# Antibody Fv mutations at the surface of a Streptomyces ANTAR protein

The target is an ANTAR domain-containing protein from Streptomyces, possibly represented here by a single domain. The site is largely helical, with a hydrophobic patch bordered by arginines.

Target sequence: MAEVVELRATNQQLGRAMASRAVIDQARGMVMALALCSSENAWDLLVGVSQHCNIKLRDVAAALVATTKGRTLPEPIRRELRRALRRFHAADRR

Starting Fv: VH: EVQLVESGGGLVKPGGSLRLSCAASGFTFSSYVMHWVRQTPEKRLEWVATISSDGSVTYFPDSVKGRFTISRDNAKNSLYLQMNSLRAEDTAVYYCARQEFFDDGPYGYAMDVWGQGTTVTVSS VL: DIVMTQTPLSLSVTPGQPASISCKSSQRLRLLNLGDSLNWYLQKPGQSPQLLIYYASNRFSGVPDRFSGSGSGTDFTLKISRVEAEDVGVYYCMQLLLGKGTFGGGTKVEIK

The predicted pose of the binder on its target:
Amino acid sequence: MAEVVELRATNQQLGRAMASRAVIDQARGMVMALALCSSENAWDLLVGVSQHCNIKLRDVAAALVATTKGRTLPEPIRRELRRALRRFHAADRR
Amino acid sequence: EVQLVESGGGLVKPGGSLRLSCAASGFTFSSYVMHWVRQTPEKRLEWVATISSDGSVTYFPDSVKGRFTISRDNAKNSLYLQMNSLRAEDTAVYYCARQEFFDDGPYGYAMDVWGQGTTVTVSS
Amino acid sequence: DIVMTQTPLSLSVTPGQPASISCKSSQRLRLLNLGDSLNWYLQKPGQSPQLLIYYASNRFSGVPDRFSGSGSGTDFTLKISRVEAEDVGVYYCMQLLLGKGTFGGGTKVEIK
């Protein structure tokens, strides 16, 4: 009984970690396609958004992915995404 | 004063190859996503290639995928289109175009600067 | 692939009169709620295409205010409030989504 309970708890933790990575990877792909940038650039953009609006990366990613289902992007995330894109393209204009 | 100038067009037989060039001036070429767009004799416009500012990401429509290659030399402010296995339907005026990012109002992307075009004719 | 359908194919307009061009896409042109990626171009006789309207409704720098774009989702419209002789040419709508572009078939505008 104790071994089965422990294995199920570990399996649930792995499931949550895989789900979180999946949504972050989806958002990363959307940013890559939007800005026509590398996977590493998209990661940096997403992390910057998360840091500037003080919202967890998973929650930023979930908000971005939810726009594919018609949801509006929360204003702090929309604002910081716009700023991140501006900074990314300004750096490229050198 | 921003300019794009295409060159390298000409007459080529079906199955042949041709390399187009686009010389950029008046802006920081290495900062811009670039495209090739062609205009058929029927005046239809067709996108044919996209390359990211650092060259790491490229896109093509199915009609040219595997036959066309896009590249850039940012040190020379130059964009290239290598066209292989050419077909009669590839006959067109080929334009290079710069993609700009707009953030005044609703933000987004558009091709804001186009070259004059270079003509490719594929005929027996 | 996204299909862009323009109507009418041609327009013959008396100078000073309005003109309206429709563009319909086979799917929605919005990503990340960042606006509709629908652009309008004019190709004047003997020239390369030039940008008029970006993201459905924004006039590009130097474009006269008689040009306006509207619409959302799949249905978009370009209006010219009073057509002038220099407005003659072929108008194209174009989607630029995910680095991939698709043009409409074009609308030829002439002065009668």

Residues are numbered sequentially along each chain, not by an antibody scheme. All structures and binding effects are computed predictions, not experimental findings. Each design is built on and compared with the current lead, initially the starting Fv.

## 1. Light-chain N33D/L96S

Light-chain N33D/L96S leaves predicted binding about the same. Asn33 in CDR-L1 hydrogen-bonds through its backbone to target Arg78, whereas Asp33 rests against Arg78 and bonds to the target Leu73 backbone. Light-chain position 96 makes no steady contact in either form. Nearby gains and losses, including a lost salt bridge to target Arg86, may cancel out. Neither mutation is kept.

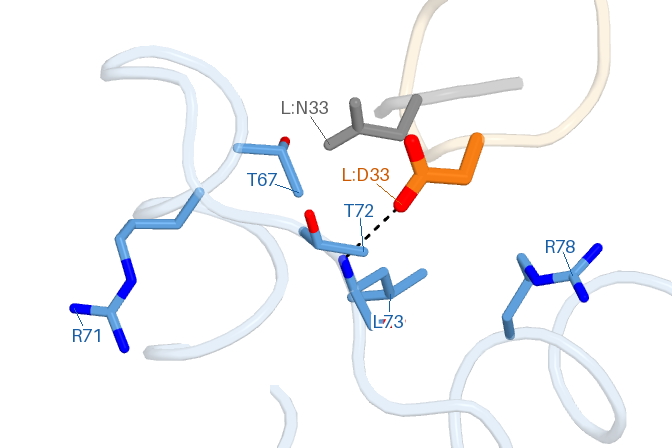
Light-chain N33D, with the old side chain gray, the new one orange, and target residues including Leu73 and Arg78 blue. Dashes in these pictures mark polar contacts in a single prediction; a bond that most other predictions lack is treated as absent in the text.

## 2. Heavy-chain Y59Q/Y109Q

Heavy-chain Y59Q/Y109Q is predicted to diminish binding. In the current lead, Tyr59 lies against target Leu36, while Tyr109 contacts target Leu34 and hydrogen-bonds to His89. The variant has no reliable pose, but glutamine plausibly fails to replace one or both aromatic surfaces.

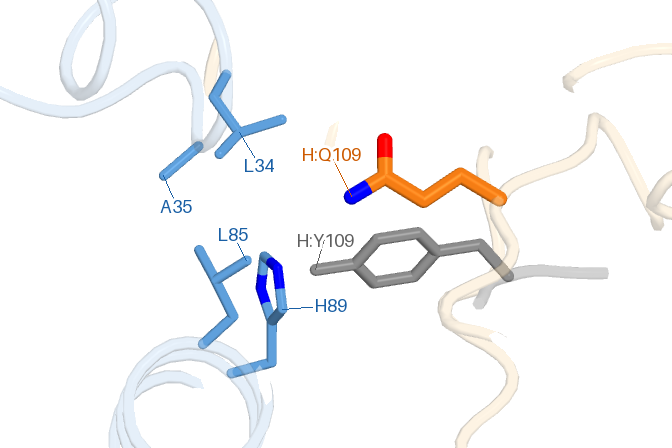
Heavy-chain Y109Q beside target Leu34 and His89.

## 3. Heavy-chain S53Y, light-chain L32S

With heavy-chain S53Y and light-chain L32S, the modelled interface deteriorates sharply. Ser53 only grazes target Asp92, whereas Leu32 sits among target Met30, Leu34 and Leu64. Lost hydrophobic packing or crowding by tyrosine could be responsible; the variant cannot be placed with confidence.

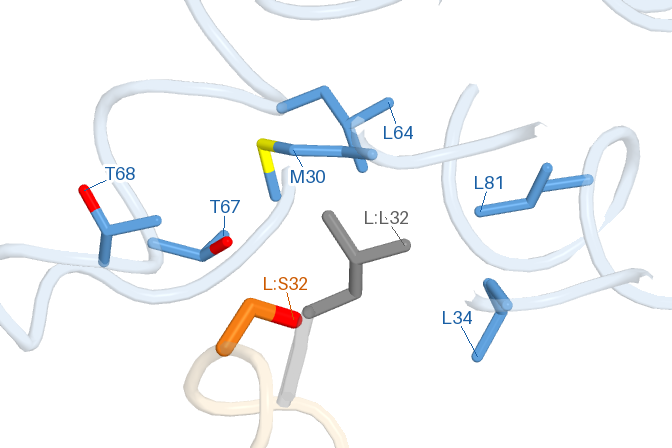
Light-chain L32S among target Met30, Leu34 and Leu64.

## 4. Light-chain G99W

Light-chain G99W is predicted to diminish binding. Tryptophan in CDR-L3 packs against target Ala33 and Leu36, which glycine hardly reaches, while heavy-chain Phe101 loses contact with target Leu85. The added bulk may disturb packing elsewhere.

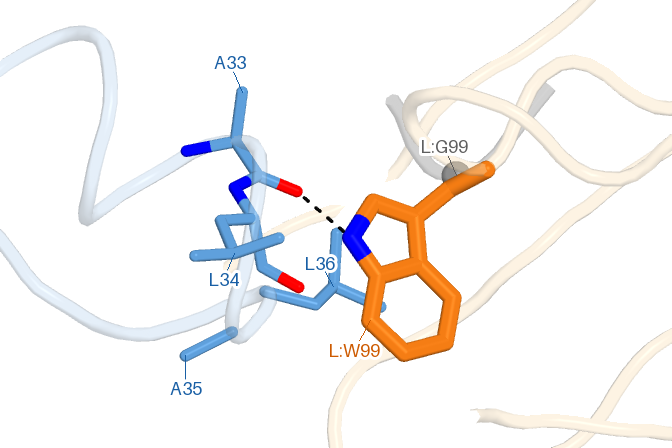
Light-chain G99W near target Ala33 and Leu36.

## 5. Heavy-chain F101P

Heavy-chain F101P alone makes the modelled interface deteriorate severely. Phe101 in CDR-H3 lies across target Leu85, Arg86 and His89, and no dependable pose emerges with proline. Removing the aromatic ring and constraining the loop backbone may both contribute.

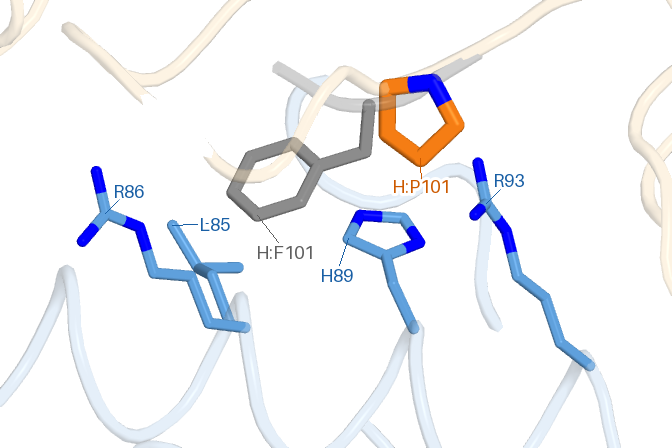
Heavy-chain F101P beside target Leu85, Arg86 and His89.

## 6. Heavy-chain Y59F/F101S, light-chain L98V

Predicted binding diminishes with heavy-chain Y59F/F101S and light-chain L98V. The mutations remove a hydroxyl near target Leu36, strip away the ring covering target Leu85 and His89, and shorten the side chain touching target Ala33. The pose is uncertain; the decline fits a need for that ring but does not isolate it.

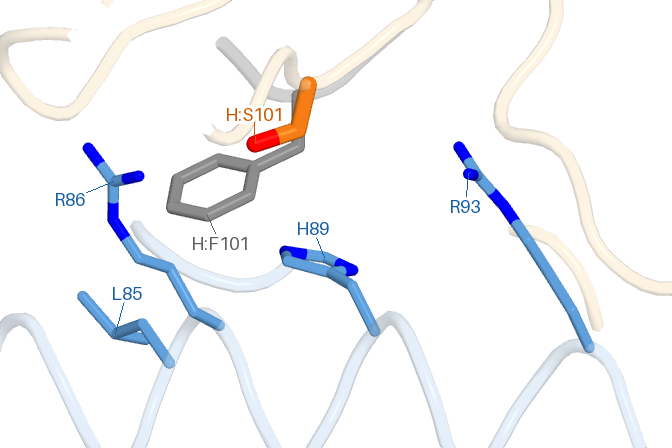
Heavy-chain F101S with target Leu85, Arg86 and His89.

## 7. Light-chain L32F/N33D

Light-chain L32F/N33D is predicted to boost binding, and this design becomes the current lead. Phe32 keeps leucine's contacts, also reaches target Val31 and Leu81, and hydrogen-bonds through its backbone to target Thr67. Asp33 bonds to the target Leu73 backbone and forms a salt bridge with Arg78 that design 1 lacks. Fuller packing and charge pairing may work together, although L32F is not tested alone.

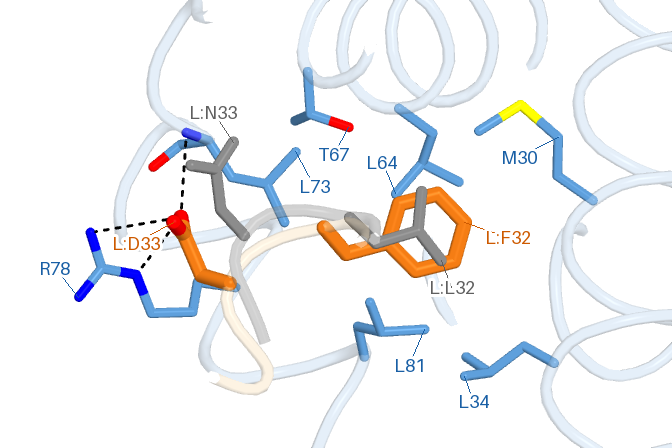
Light-chain L32F/N33D among target Met30, Thr67, Leu73, Arg78 and Leu81.

## 8. Heavy-chain F101G, light-chain F32L/L34P

Heavy-chain F101G with light-chain F32L/L34P greatly diminishes predicted binding. Both phenylalanine rings disappear, and proline replaces the light-chain leucine touching target Leu34. No trustworthy pose results, perhaps because CDR-H3 and CDR-L1 lose packing at once.

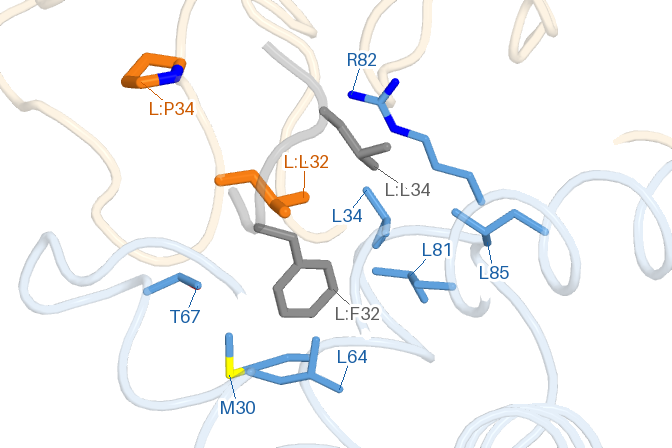
Light-chain F32L/L34P laid onto the earlier design's pose, near target Met30, Leu34 and Leu81.

## 9. Heavy-chain V33R/F101G

The modelled interface deteriorates sharply with heavy-chain V33R/F101G. A long, charged arginine replaces the CDR-H1 valine resting on target Leu36, and glycine removes the ring against target Leu85 and His89. Either could be costly, and the variant's placement is unresolved.

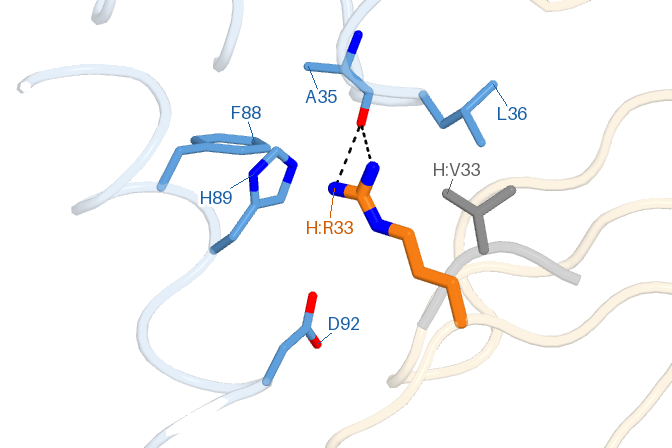
Heavy-chain V33R near target Leu36, His89 and Asp92.

## 10. Heavy-chain D103S/Y109F

Heavy-chain D103S/Y109F is predicted to diminish binding. Ser103 offers a backbone hydrogen bond to target Arg86 in place of aspartate's salt bridge. Phe109 still touches target His89 but loses tyrosine's hydrogen bond to it and the contact with target Leu34. These polar groups may matter, though their effects are not separated.

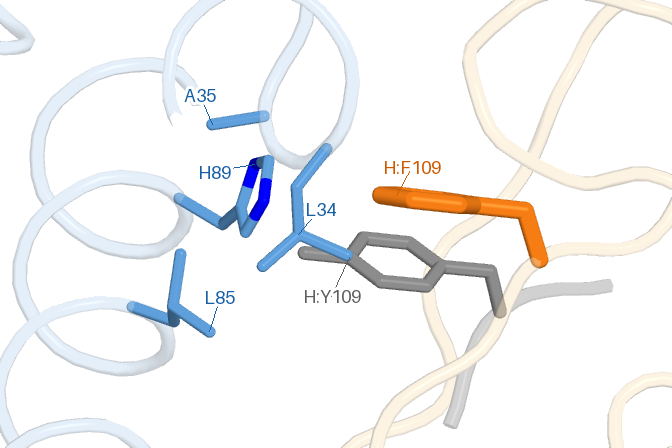
Heavy-chain Y109F beside target Leu34 and His89.

## 11. Heavy-chain V57L

Predicted binding is essentially unchanged by heavy-chain V57L, which is not kept. Valine in CDR-H2 skims target Cys37 and Ser38, while leucine packs against target Leu36 and Cys37. Extra contact with this loop appears to add little.

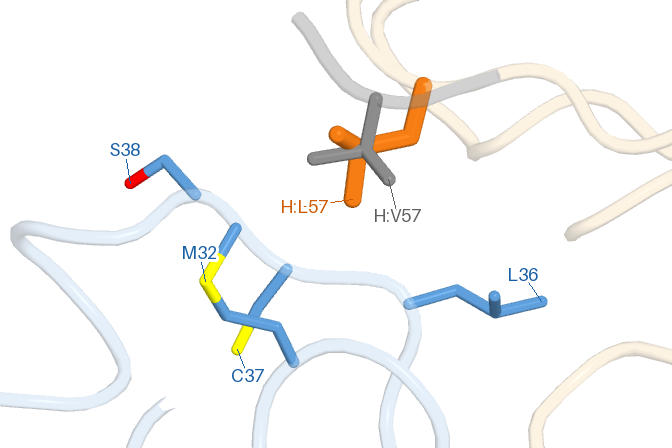
Heavy-chain V57L near target Leu36, Cys37 and Ser38.

## 12. Heavy-chain Y32P, light-chain F32P/L98F

With heavy-chain Y32P and light-chain F32P/L98F, the modelled interface deteriorates. Heavy-chain Pro32 loses tyrosine's contact with target Arg93, and light-chain Pro32 leaves the hydrophobic patch, touching only target Thr67. Light-chain Phe98 reaches target Leu34 as well as Ala33, apparently without offsetting the losses.

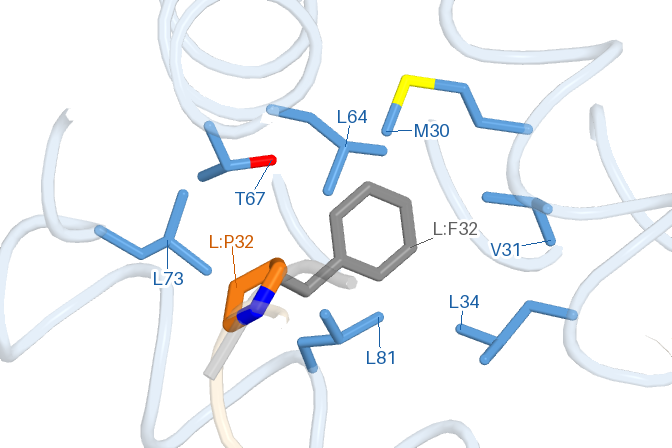
Light-chain F32P among target Met30, Leu64, Thr67 and Leu81.

## 13. Heavy-chain T50Y/Y109F, light-chain F32Y

Heavy-chain T50Y/Y109F with light-chain F32Y is predicted to diminish binding greatly. Tyr50 enlarges a residue already touching target Leu36, Phe109 lacks the hydroxyl for bonding to target His89, and light-chain Tyr32 adds a hydroxyl to a ring in nonpolar surroundings. Without a reliable pose, each remains a possible cause.

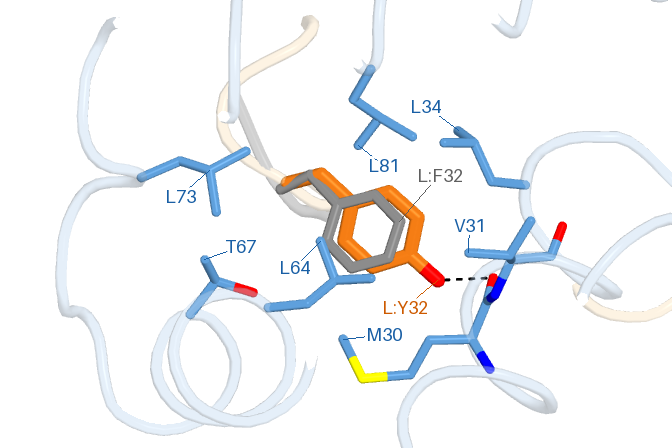
Light-chain F32Y among target Met30, Val31, Leu64 and Leu81.

## 14. Heavy-chain F101Y

The modelled interface improves with heavy-chain F101Y, which joins the current lead. Tyrosine preserves the packing against target Leu85 and His89 and extends it to Arg86. Light-chain Leu34 gains contact with target Arg82, although heavy-chain Tyr107 loses a hydrogen bond to target Arg86. A ring with a polar tip may suit this partly charged surface.

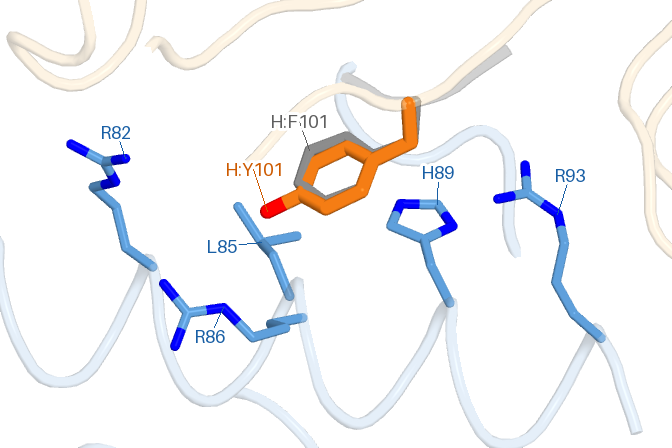
Heavy-chain F101Y beside target Leu85, Arg86 and His89.

## 15. Heavy-chain S52K/Y109W

Predicted binding diminishes steeply with heavy-chain S52K/Y109W. Lysine brings charge to a position just within reach of target Leu36, and tryptophan may fit poorly where tyrosine meets target Leu34 and His89. Both explanations are tentative because the pose is uncertain.

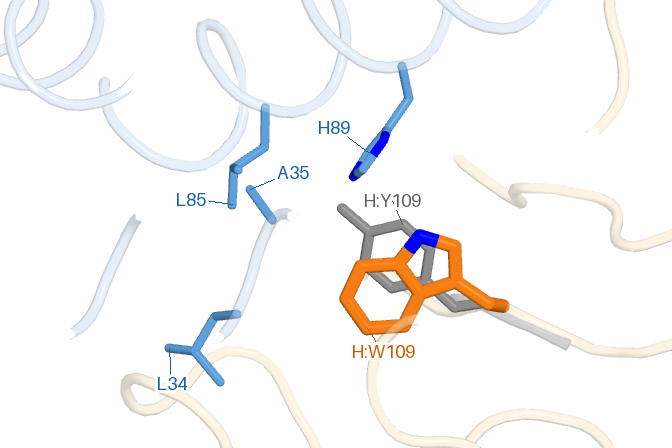
Heavy-chain Y109W with target Leu34, Leu85 and His89.

## 16. Heavy-chain Q99L/P106G, light-chain L31F

Heavy-chain Q99L/P106G with light-chain L31F is predicted to boost binding, and all three mutations are kept. Phe31 retains leucine's contact with target Leu34 and adds Met30. Heavy-chain Leu99, like glutamine, only brushes target Leu36, and Gly106 gives up proline's faint contact with target Arg82. Wider hydrophobic coverage or a reshaped CDR-H3 could explain the gain.

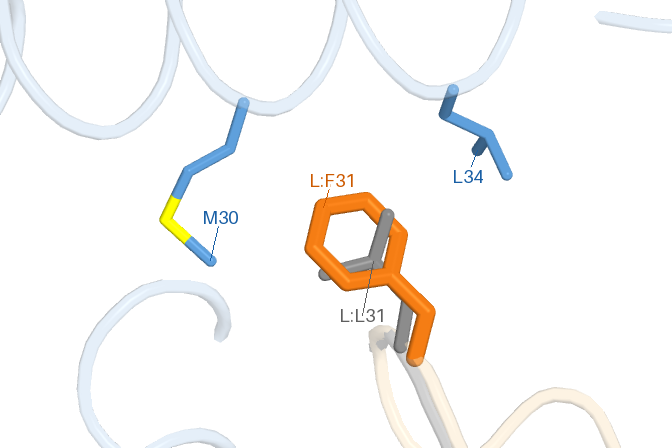
Light-chain L31F beside target Met30 and Leu34.

## The resulting design and the site's preferences

Design 16 is the best overall, carrying heavy-chain Q99L/F101Y/P106G and light-chain L31F/L32F/N33D. Its modelled interface improves greatly over the start and is predicted with moderate confidence.

Final Fv: VH: EVQLVESGGGLVKPGGSLRLSCAASGFTFSSYVMHWVRQTPEKRLEWVATISSDGSVTYFPDSVKGRFTISRDNAKNSLYLQMNSLRAEDTAVYYCARLEYFDDGGYGYAMDVWGQGTTVTVSS VL: DIVMTQTPLSLSVTPGQPASISCKSSQRLRFFDLGDSLNWYLQKPGQSPQLLIYYASNRFSGVPDRFSGSGSGTDFTLKISRVEAEDVGVYYCMQLLLGKGTFGGGTKVEIK

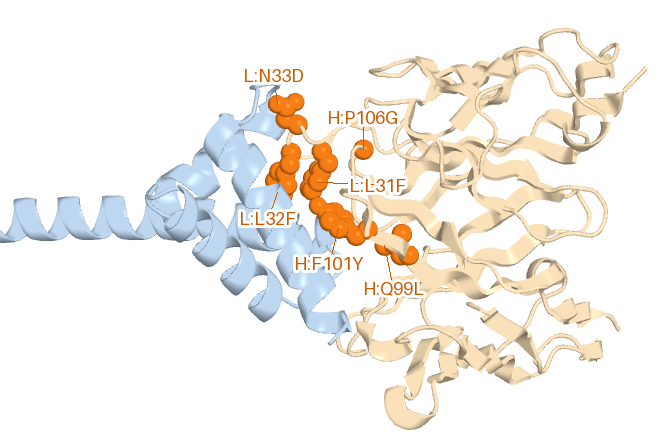
The final complex, with the target pale blue, the binder pale orange and side chains that differ from the start as orange spheres.

The predictions favor an interface carried by CDR-L1 and CDR-H3. In the light chain, they favor phenylalanines at 31 and 32 over the hydrophobic patch around target Met30 and Leu34, with Asp33 facing target Arg78. In the heavy chain, they favor an aromatic ring at 101, preferably tyrosine, the preference best supported by single mutations. They also favor retaining heavy-chain Tyr109 against target His89 and Asp103 beside target Arg82 and Arg86. Heavy-chain Glu100 pairs with target Arg93 but is never varied.

The predictions disfavor proline at heavy-chain 101 and tryptophan at light-chain 99. Combined mutations also caution against small residues at heavy-chain 101, replacements for heavy-chain Tyr109, polar residues or proline at light-chain 32, and positive charges near target Leu36. Added contact alone does not ensure stronger predicted binding.